An antibody Fv on a BRCT domain-containing protein: the interface, mutation by mutation

The surface covered by this binder was a mixed one, built from a helix, several strands and the loops between them. Much of it was basic, lined with arginine and lysine, but a greasy patch containing a tryptophan lay at one side. It belonged to a BRCT domain-containing protein from Agaricales, of which the sequence below may be a single domain. The binder was an antibody Fv, and its residues are numbered sequentially along each chain, VH and VL. The gains, losses and neutral results described here are all computational estimates, as are the structures; none was measured.

Target sequence: MYLHFGGYKCTPEQIHALFKARGVELVEGWYTVLANRYLSKENLKARLRSYDYEGHHCFLIVTHKTTTDDSIPSRRGVSFEENDHARSIKAEMGLQDVEFVTTAVYV

Starting design: VH: QVQLQESGPGLVKPSETLSLTCTVSGGSILRLEYHLGWIRQPPGKGLEWIGSIDYRRYPSYNPSLKSRVTISVDTSKNQFSLKMNSMTAADTAVYYCARGQEIDLFDDDEIDTPAFRYWGQGTLVTVSS VL: QSALTQPPSVSGAPGQRVAISCTGSSANSIEDFGVHWYQQLPRTAPKLLIYGTKYRPSGVPDRFSGSQSGTSASLVITGLQPEDEADYFCQSGSIPLYAEVFGTGTKVTVL

The two are predicted to dock like this:
Amino acid sequence: MYLHFGGYKCTPEQIHALFKARGVELVEGWYTVLANRYLSKENLKARLRSYDYEGHHCFLIVTHKTTTDDSIPSRRGVSFEENDHARSIKAEMGLQDVEFVTTAVYV
Amino acid sequence: QVQLQESGPGLVKPSETLSLTCTVSGGSILRLEYHLGWIRQPPGKGLEWIGSIDYRRYPSYNPSLKSRVTISVDTSKNQFSLKMNSMTAADTAVYYCARGQEIDLFDDDEIDTPAFRYWGQGTLVTVSS
Amino acid sequence: QSALTQPPSVSGAPGQRVAISCTGSSANSIEDFGVHWYQQLPRTAPKLLIYGTKYRPSGVPDRFSGSQSGTSASLVITGLQPEDEADYFCQSGSIPLYAEVFGTGTKVTVL
């Protein structure tokens, strides 16, 4: 099964500053857990996950997710578009100079 | 196929340091979603999480053990290790290494933590004089 | 001790249904977390049986199912088979501890 994600690519510095400004102290090894607890508590329909961009550790603020089945031809070219929901998250979180990307993980 | 294998001494004297190594074959040890963990089980008892280390090499430890545990990674050998100081008879257990994976399933709105999908066979460590 | 509470044992005849509970405490609430389940056959390493409360890894029969309600999670085995006789452990995270926490374990006996 493939998980497909669409969302905003962020540097670790952007994520640290973002959550610190909102009173969330991110603890090493627990960044995504702490961030996602905050996002759920605030009823924001987005999730934080780790993202590797060309060998560099980044984060993805996920606004789109879908799955594809192994037994069906993969949805090669699964691509999410930045929509009104994603733009709402971008505005609410105050994201600047971020790229909207699509990625996949096999599980 | 991903396989994990513990190696190290089966017998440790009281007050000495346990040193165990887990060798991973058939897969990588450092990916974004992977957590490399050590779990122990005293004979006839339950499972106890000792600690884990993530892809950035940041460790998390069981608070009751934190003062005497170190987990480290050697990517050149595709290995990760456990050191536990000041061993006592209460530390006699089967020690497992495991590789965990975070799976973010947005549908349930739950906070995910690593699920340990791959386990070594375990190695018995006895602490005895 | 930071362990999730499970019954020490449950039993059933072949073909019956058994359920195993996994309950957190105020210090180790599972309400915010997905719960993982492991099967441990005698003298073997644990095997991941259920992850994220209800999802089965490839190769796990669909007679194993999981759910969560509030502070308690449940593993259900329907159509109980002799090979299901094993120890079962739940696992969840803990924010106050920054730790992974296992349940106390449940022995399933097939009569």

In the starting model, VL covered the greasy patch. Tyr98 lay against target Val27, Trp30 and Leu34, Ile95 against target Val33, Leu34 and Arg37, and Phe33 against target Val33. Ile111 of VH joined them on target Val33 and Arg37. Elsewhere VH met more polar ground: Arg56 formed a salt bridge with target Glu28, Asp109 formed one with target Arg47, Ser60 hydrogen-bonded to target Trp30, and Phe106 rested on target Lys65. This design was the first reference.

The first round tested Asp109→Ser in CDR-H3 of VH, and the mutation was predicted to be neutral, so the reference stayed as it was. Asp109 had formed the salt bridge with target Arg47. Ser109 gave that up, and its backbone hydrogen-bonded to target Ser40 instead. The new bond may have offset the lost charge pairing.

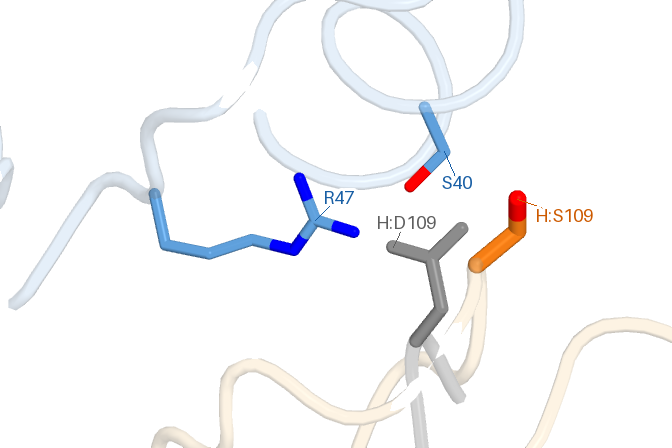
Close-up of VH Asp109→Ser, with the old side chain in gray, the new one in orange, and target residues Ser40 and Arg47 in blue. In every panel, a dashed line is a polar contact in that particular model; the text counts only contacts that most of the models share.

In the second round, Glu100→Phe in CDR-L3 of VL was likewise expected to leave binding about the same, and the reference was kept. Glu100 had made only marginal contact with target Trp30, whereas Phe100 lay firmly against it. Asp32 of VL also came to rest on target Arg37. Aromatic contact with a tryptophan is usually welcome, but here the added contact brought no predicted gain, and the model does not show why.

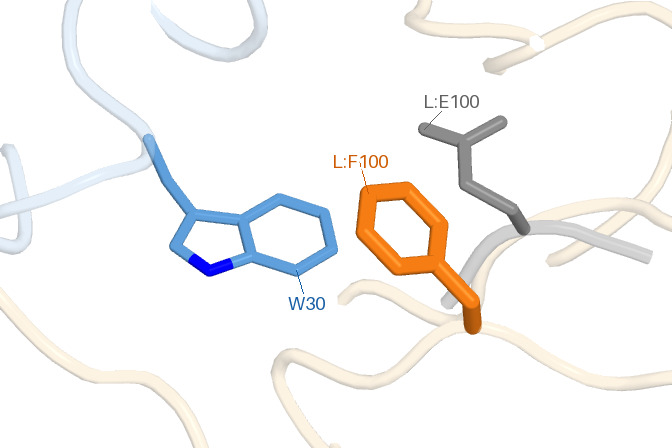
Close-up of VL Glu100→Phe, with target residue Trp30.

Asp112→His, in CDR-H3 of VH, followed in the third round and scored level with the reference, which was retained. Both side chains only grazed target Val33. Around them, Thr113 of VH and Ile95 of VL gained contact with target Trp30, and the backbone of VH Phe106 hydrogen-bonded to target Lys65, while VH Ile111 lost its contact with target Arg37. These mixed changes are consistent with a neutral result but do not establish its cause.

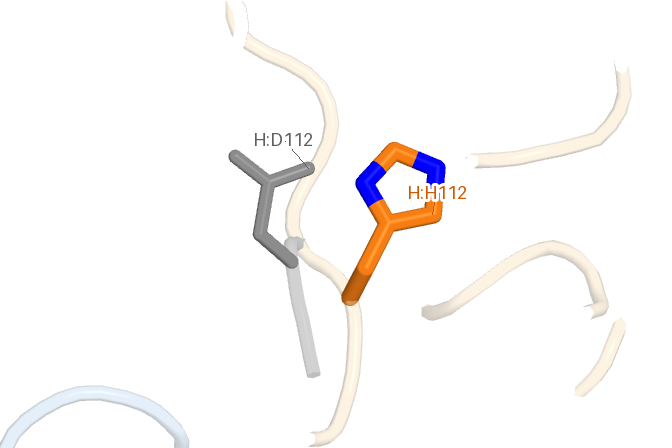
Close-up of VH Asp112→His, where no target residue is close enough to be drawn.

The fourth round moved to the VL framework with Tyr51→Ile. No meaningful change was predicted, and the reference remained in place. Neither side chain held a steady contact with the target, so little direct effect would be expected. Small shifts did appear in VH, where Leu32 reached target His57 and Ile103 reached target Val107.

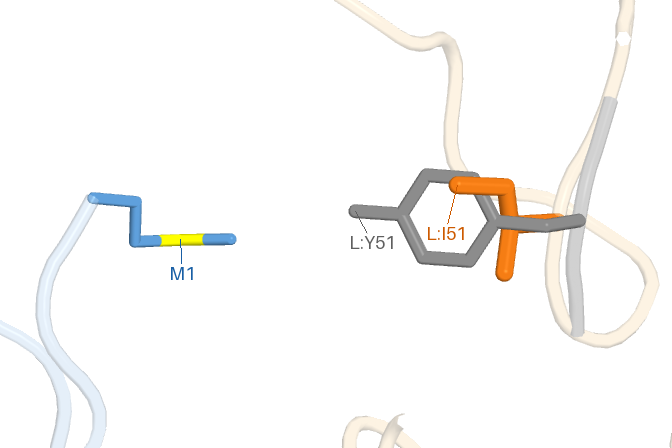
Close-up of VL Tyr51→Ile, with target residue Met1.

In the fifth round, Glu33→Tyr in CDR-H1 of VH was superior by the score and became the new reference. Glu33 had done little more than brush target Val105. Tyr33 packed against target Ser50 and Val105, and its side chain hydrogen-bonded to the backbone of Ser50. The likely benefit was a large aromatic side chain with a polar hydroxyl, where the acid had found no partner. Other contacts moved too: VH Asp112 gained a salt bridge with target Arg49, while VH Arg56 lost its salt bridge with target Glu28 and VH Tyr55 its contact with target His57.

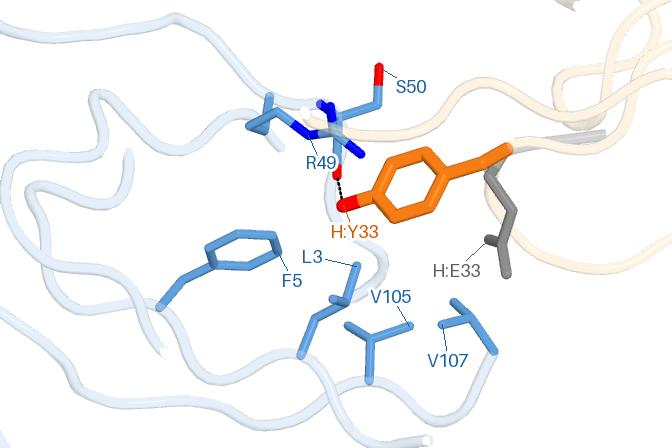
Close-up of VH Glu33→Tyr, with target residues Leu3, Phe5, Arg49, Ser50, Val105 and Val107.

The sixth round returned to position 109 of VH with Asp109→Asn. A further gain was predicted, and this mutation too was carried forward. In the new reference, Asp109 had been paired with target Lys45 in a salt bridge. Asn109 lost that pairing but hydrogen-bonded to target Ser40 and Arg47. An uncharged, polar side chain that could still hydrogen-bond appeared to serve this spot well, although VH Phe106 also spread onto target Lys45 and Ala46 and may have contributed. The earlier serine, tested before Tyr33 was present, had made only a backbone bond.

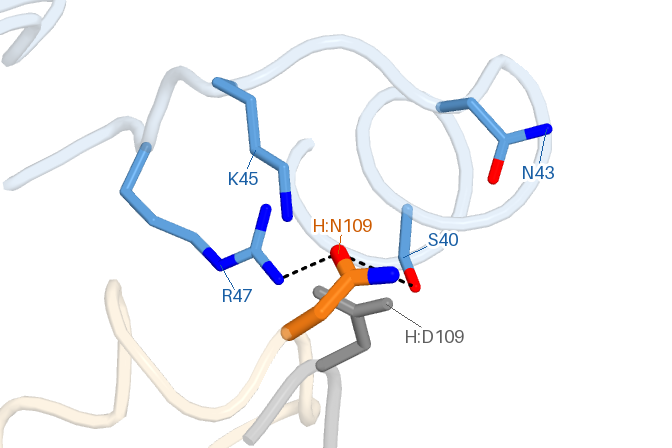
Close-up of VH Asp109→Asn, with target residues Ser40, Asn43, Lys45 and Arg47.

Tyr55→His, in CDR-H2 of VH, was the mutation of the seventh round, and it was expected to give a much weaker binder; the reference was unchanged. Tyr55 had both packed on target Ser50 and hydrogen-bonded to it. His55 made only passing contact with Ser50 and His57. Histidine is smaller and lacks the tyrosine hydroxyl, which probably explains part of the loss. Phe106 of VH also withdrew from target Lys45, Ala46 and Arg47, and a new salt bridge between VL Asp32 and target Arg37 did not make up for it.

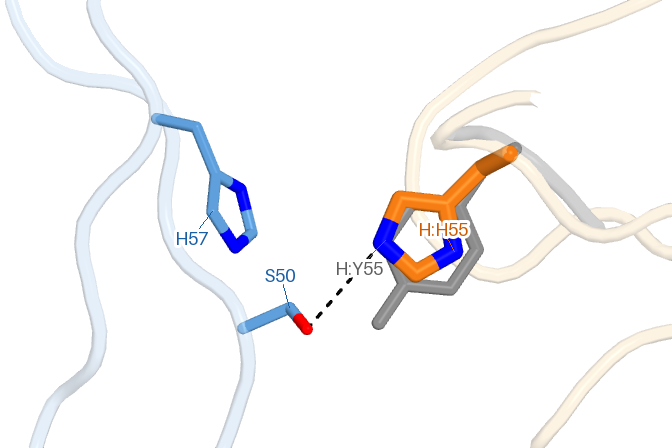
Close-up of VH Tyr55→His, with target residues Ser50 and His57.

In the eighth round, Tyr98→Leu in CDR-L3 of VL was predicted to be beneficial, and it replaced the reference. Tyr98 had lain across target Val27, Trp30 and Leu34. Leu98 kept the first two and gave up Leu34. A compact, wholly greasy side chain may simply have suited this patch better than a larger one with a polar hydroxyl. Changes in VH may have helped: Tyr33 gained a hydrogen bond to target Arg49, and Asp104 settled against target Leu3 and Phe5, though Asp112 lost its salt bridge with Arg49.

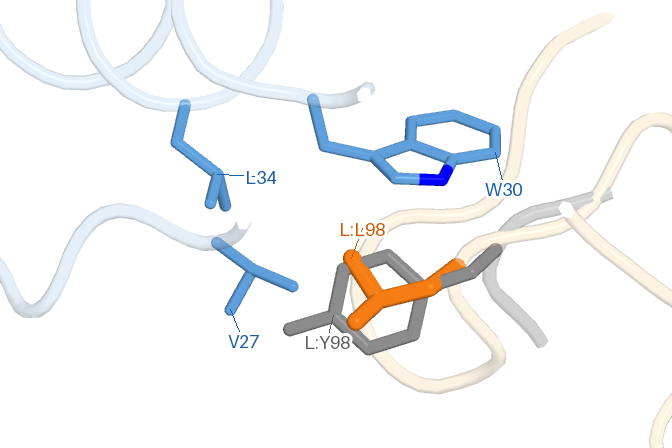
Close-up of VL Tyr98→Leu, with target residues Val27, Trp30 and Leu34.

The ninth round placed a charge in CDR-H3 of VH with Ile111→Glu, and a large loss was predicted, so the mutation was not kept. Ile111 had packed on target Val33, Asn36 and Arg37; Glu111 held no steady contact with the target at all. Despite the nearby arginine, a charged side chain seems a poor replacement for a greasy one against Val33. Tyr33 of VH also lost its contacts with target Arg49.

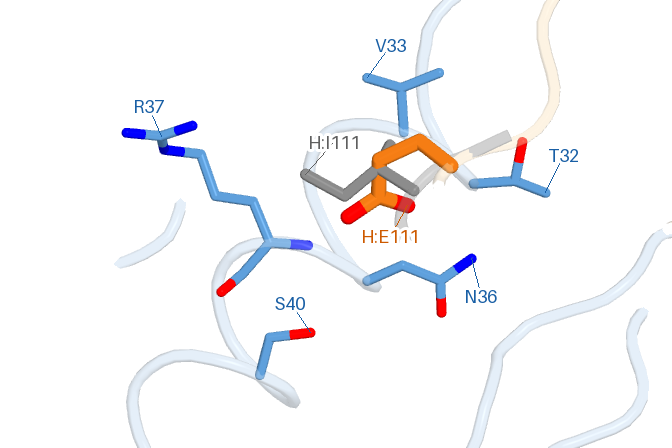
Close-up of VH Ile111→Glu, with target residues Thr32, Val33, Asn36, Arg37 and Ser40.

Leu98→Asp in VL, the tenth round, was strongly deleterious by the score, and the reference stood. Leu98 had packed on target Val27 and Trp30, whereas Asp98 kept only a hydrogen bond to Trp30. The likely cause was a charged group set against a greasy patch. The whole binder also shifted on the target, and VH Arg56 and Tyr58 lost their hydrogen bonds to target His57 and Glu28.

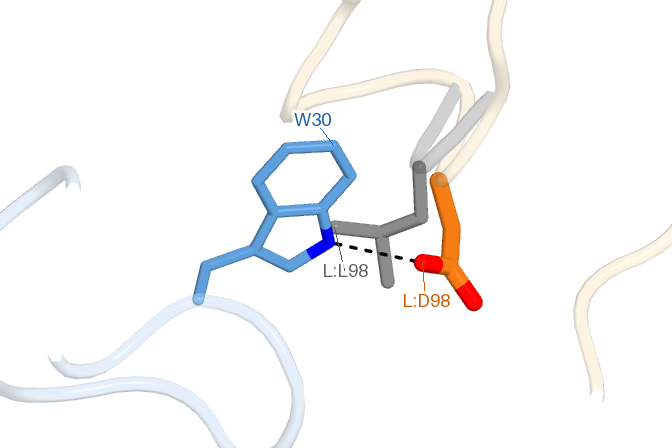
Close-up of VL Leu98→Asp, with the old binder laid onto the new pose and target residue Trp30.

The eleventh round revisited position 111 of VH with Ile111→His, which was expected to be a far weaker binder and was set aside. The packing of Ile111 on target Val33, Asn36 and Arg37 disappeared, and His111 only skimmed target Arg49. As with glutamate, a more polar side chain failed to replace the greasy contact. The binder shifted here too; new salt bridges from VH Glu110 to target Arg49 and Lys65 did not rescue the prediction.

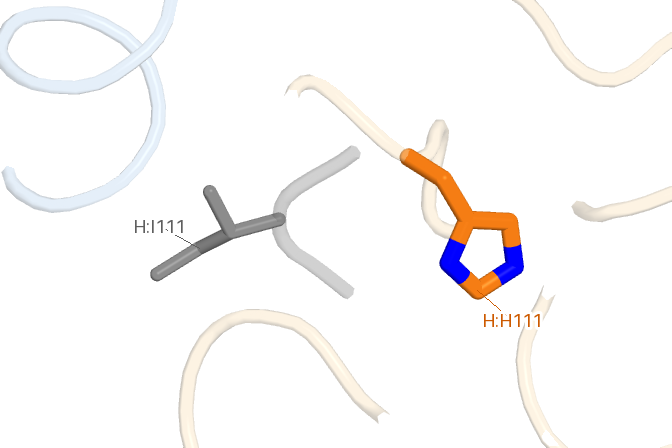
Close-up of VH Ile111→His, with the old binder laid onto the new pose and no target residue close enough to be drawn.

In the twelfth round, Glu31→Tyr in CDR-L1 of VL was inferior by the score, and the reference was retained. Glu31 had made slight contact with target Arg37 and Lys41, while Tyr31 made no steady contact. Losing a negative charge beside two positive residues could account for some of the predicted loss, but the original contact was small. VH Tyr33, Asp104 and Phe106 each lost a contact as well.

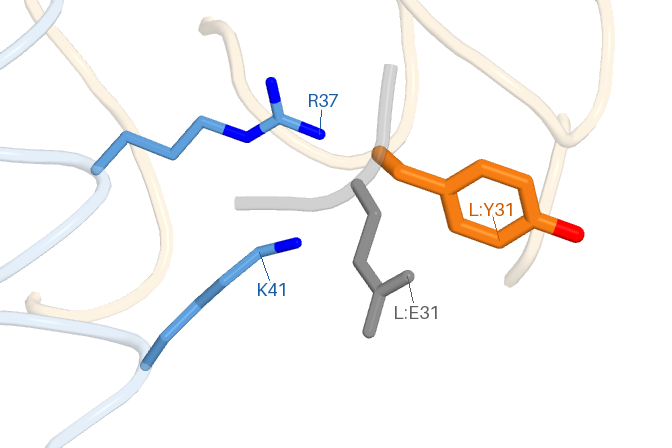
Close-up of VL Glu31→Tyr, with target residues Arg37 and Lys41.

Asp104→Gly, in CDR-H3 of VH, came in the thirteenth round and was predicted to be deleterious; it was not carried forward. Asp104 had formed salt bridges with target Arg49 and Lys65 and had packed on Leu3, Phe5 and Lys65. Gly104 kept only a faint contact with Lys65. With no side chain, glycine could supply neither the charge nor the packing.

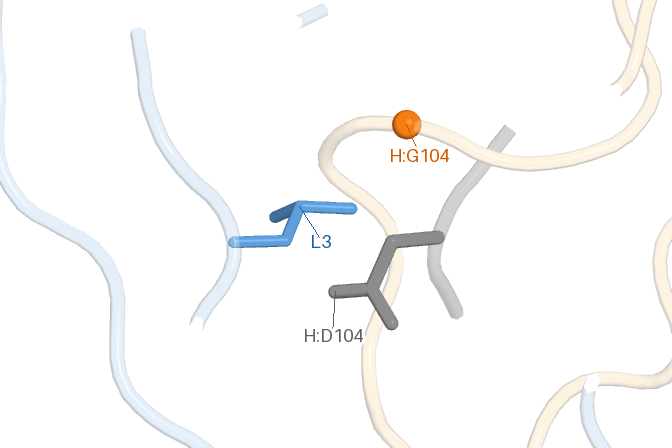
Close-up of VH Asp104→Gly, with the old binder laid onto the new pose and target residue Leu3.

The fourteenth round tried Leu98→Val in VL, and a large loss was predicted, leaving the reference in place. Val98 still packed on target Trp30 but no longer on Val27. Valine is greasy but shorter than leucine, so it probably filled the patch less well. Hydrogen bonds from VH Tyr33, Arg56 and Tyr58 to the target were lost as well, which clouds how much was due to this one side chain.

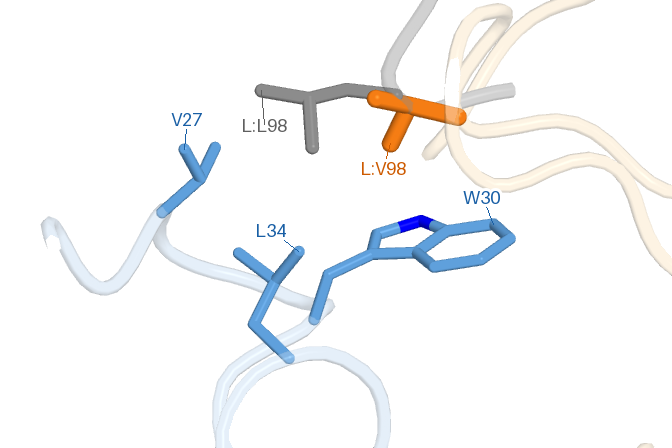
Close-up of VL Leu98→Val, with target residues Val27, Trp30 and Leu34.

The best design overall was therefore the reference set in the eighth round, which carried Glu33→Tyr and Asp109→Asn in VH and Tyr98→Leu in VL. It was predicted to be far superior to the starting design, and its modelled interface was a confident one.

Final design: VH: QVQLQESGPGLVKPSETLSLTCTVSGGSILRLYYHLGWIRQPPGKGLEWIGSIDYRRYPSYNPSLKSRVTISVDTSKNQFSLKMNSMTAADTAVYYCARGQEIDLFDDNEIDTPAFRYWGQGTLVTVSS VL: QSALTQPPSVSGAPGQRVAISCTGSSANSIEDFGVHWYQQLPRTAPKLLIYGTKYRPSGVPDRFSGSQSGTSASLVITGLQPEDEADYFCQSGSIPLLAEVFGTGTKVTVL

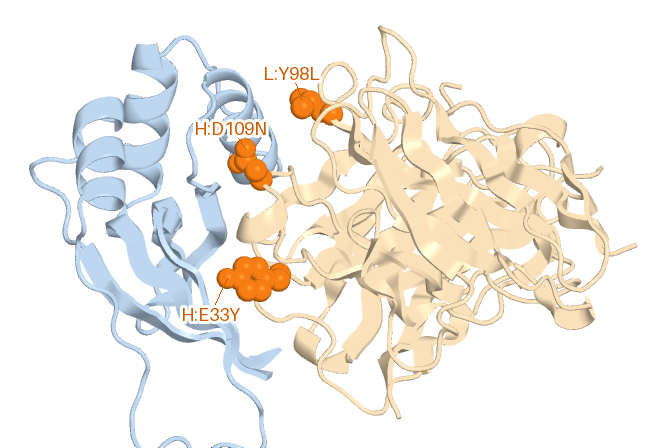
The whole final complex, with the target in pale blue, the binder in pale orange, and the side chains that differ from the start as orange spheres.

Taken together, the predictions favored a binder that matched each part of this surface separately. Against the greasy patch around target Val27, Trp30 and Val33, they favored leucine at VL 98 and isoleucine at VH 111. Aspartate and the shorter valine did badly at the first position, and glutamate and histidine did badly at the second. Near target Ser50, they favored tyrosine at VH 33 over glutamate and at VH 55 over histidine, since tyrosine can both pack and hydrogen-bond. Toward the basic residues, they favored keeping aspartate at VH 104, facing target Arg49 and Lys65, and, with less certainty, glutamate at VL 31, near Arg37 and Lys41. Yet a basic surface did not reward every acid: at VH 109, beside Lys45 and Arg47, asparagine was predicted to be better than aspartate, while serine, tried on an earlier reference, was merely neutral. The single changes tried at VL 51, VL 100 and VH 112 made little predicted difference. What to avoid, on this evidence, is a charged or shortened side chain in the greasy patch, and the loss of side chains that already pair with the target's arginines and lysines through several contacts.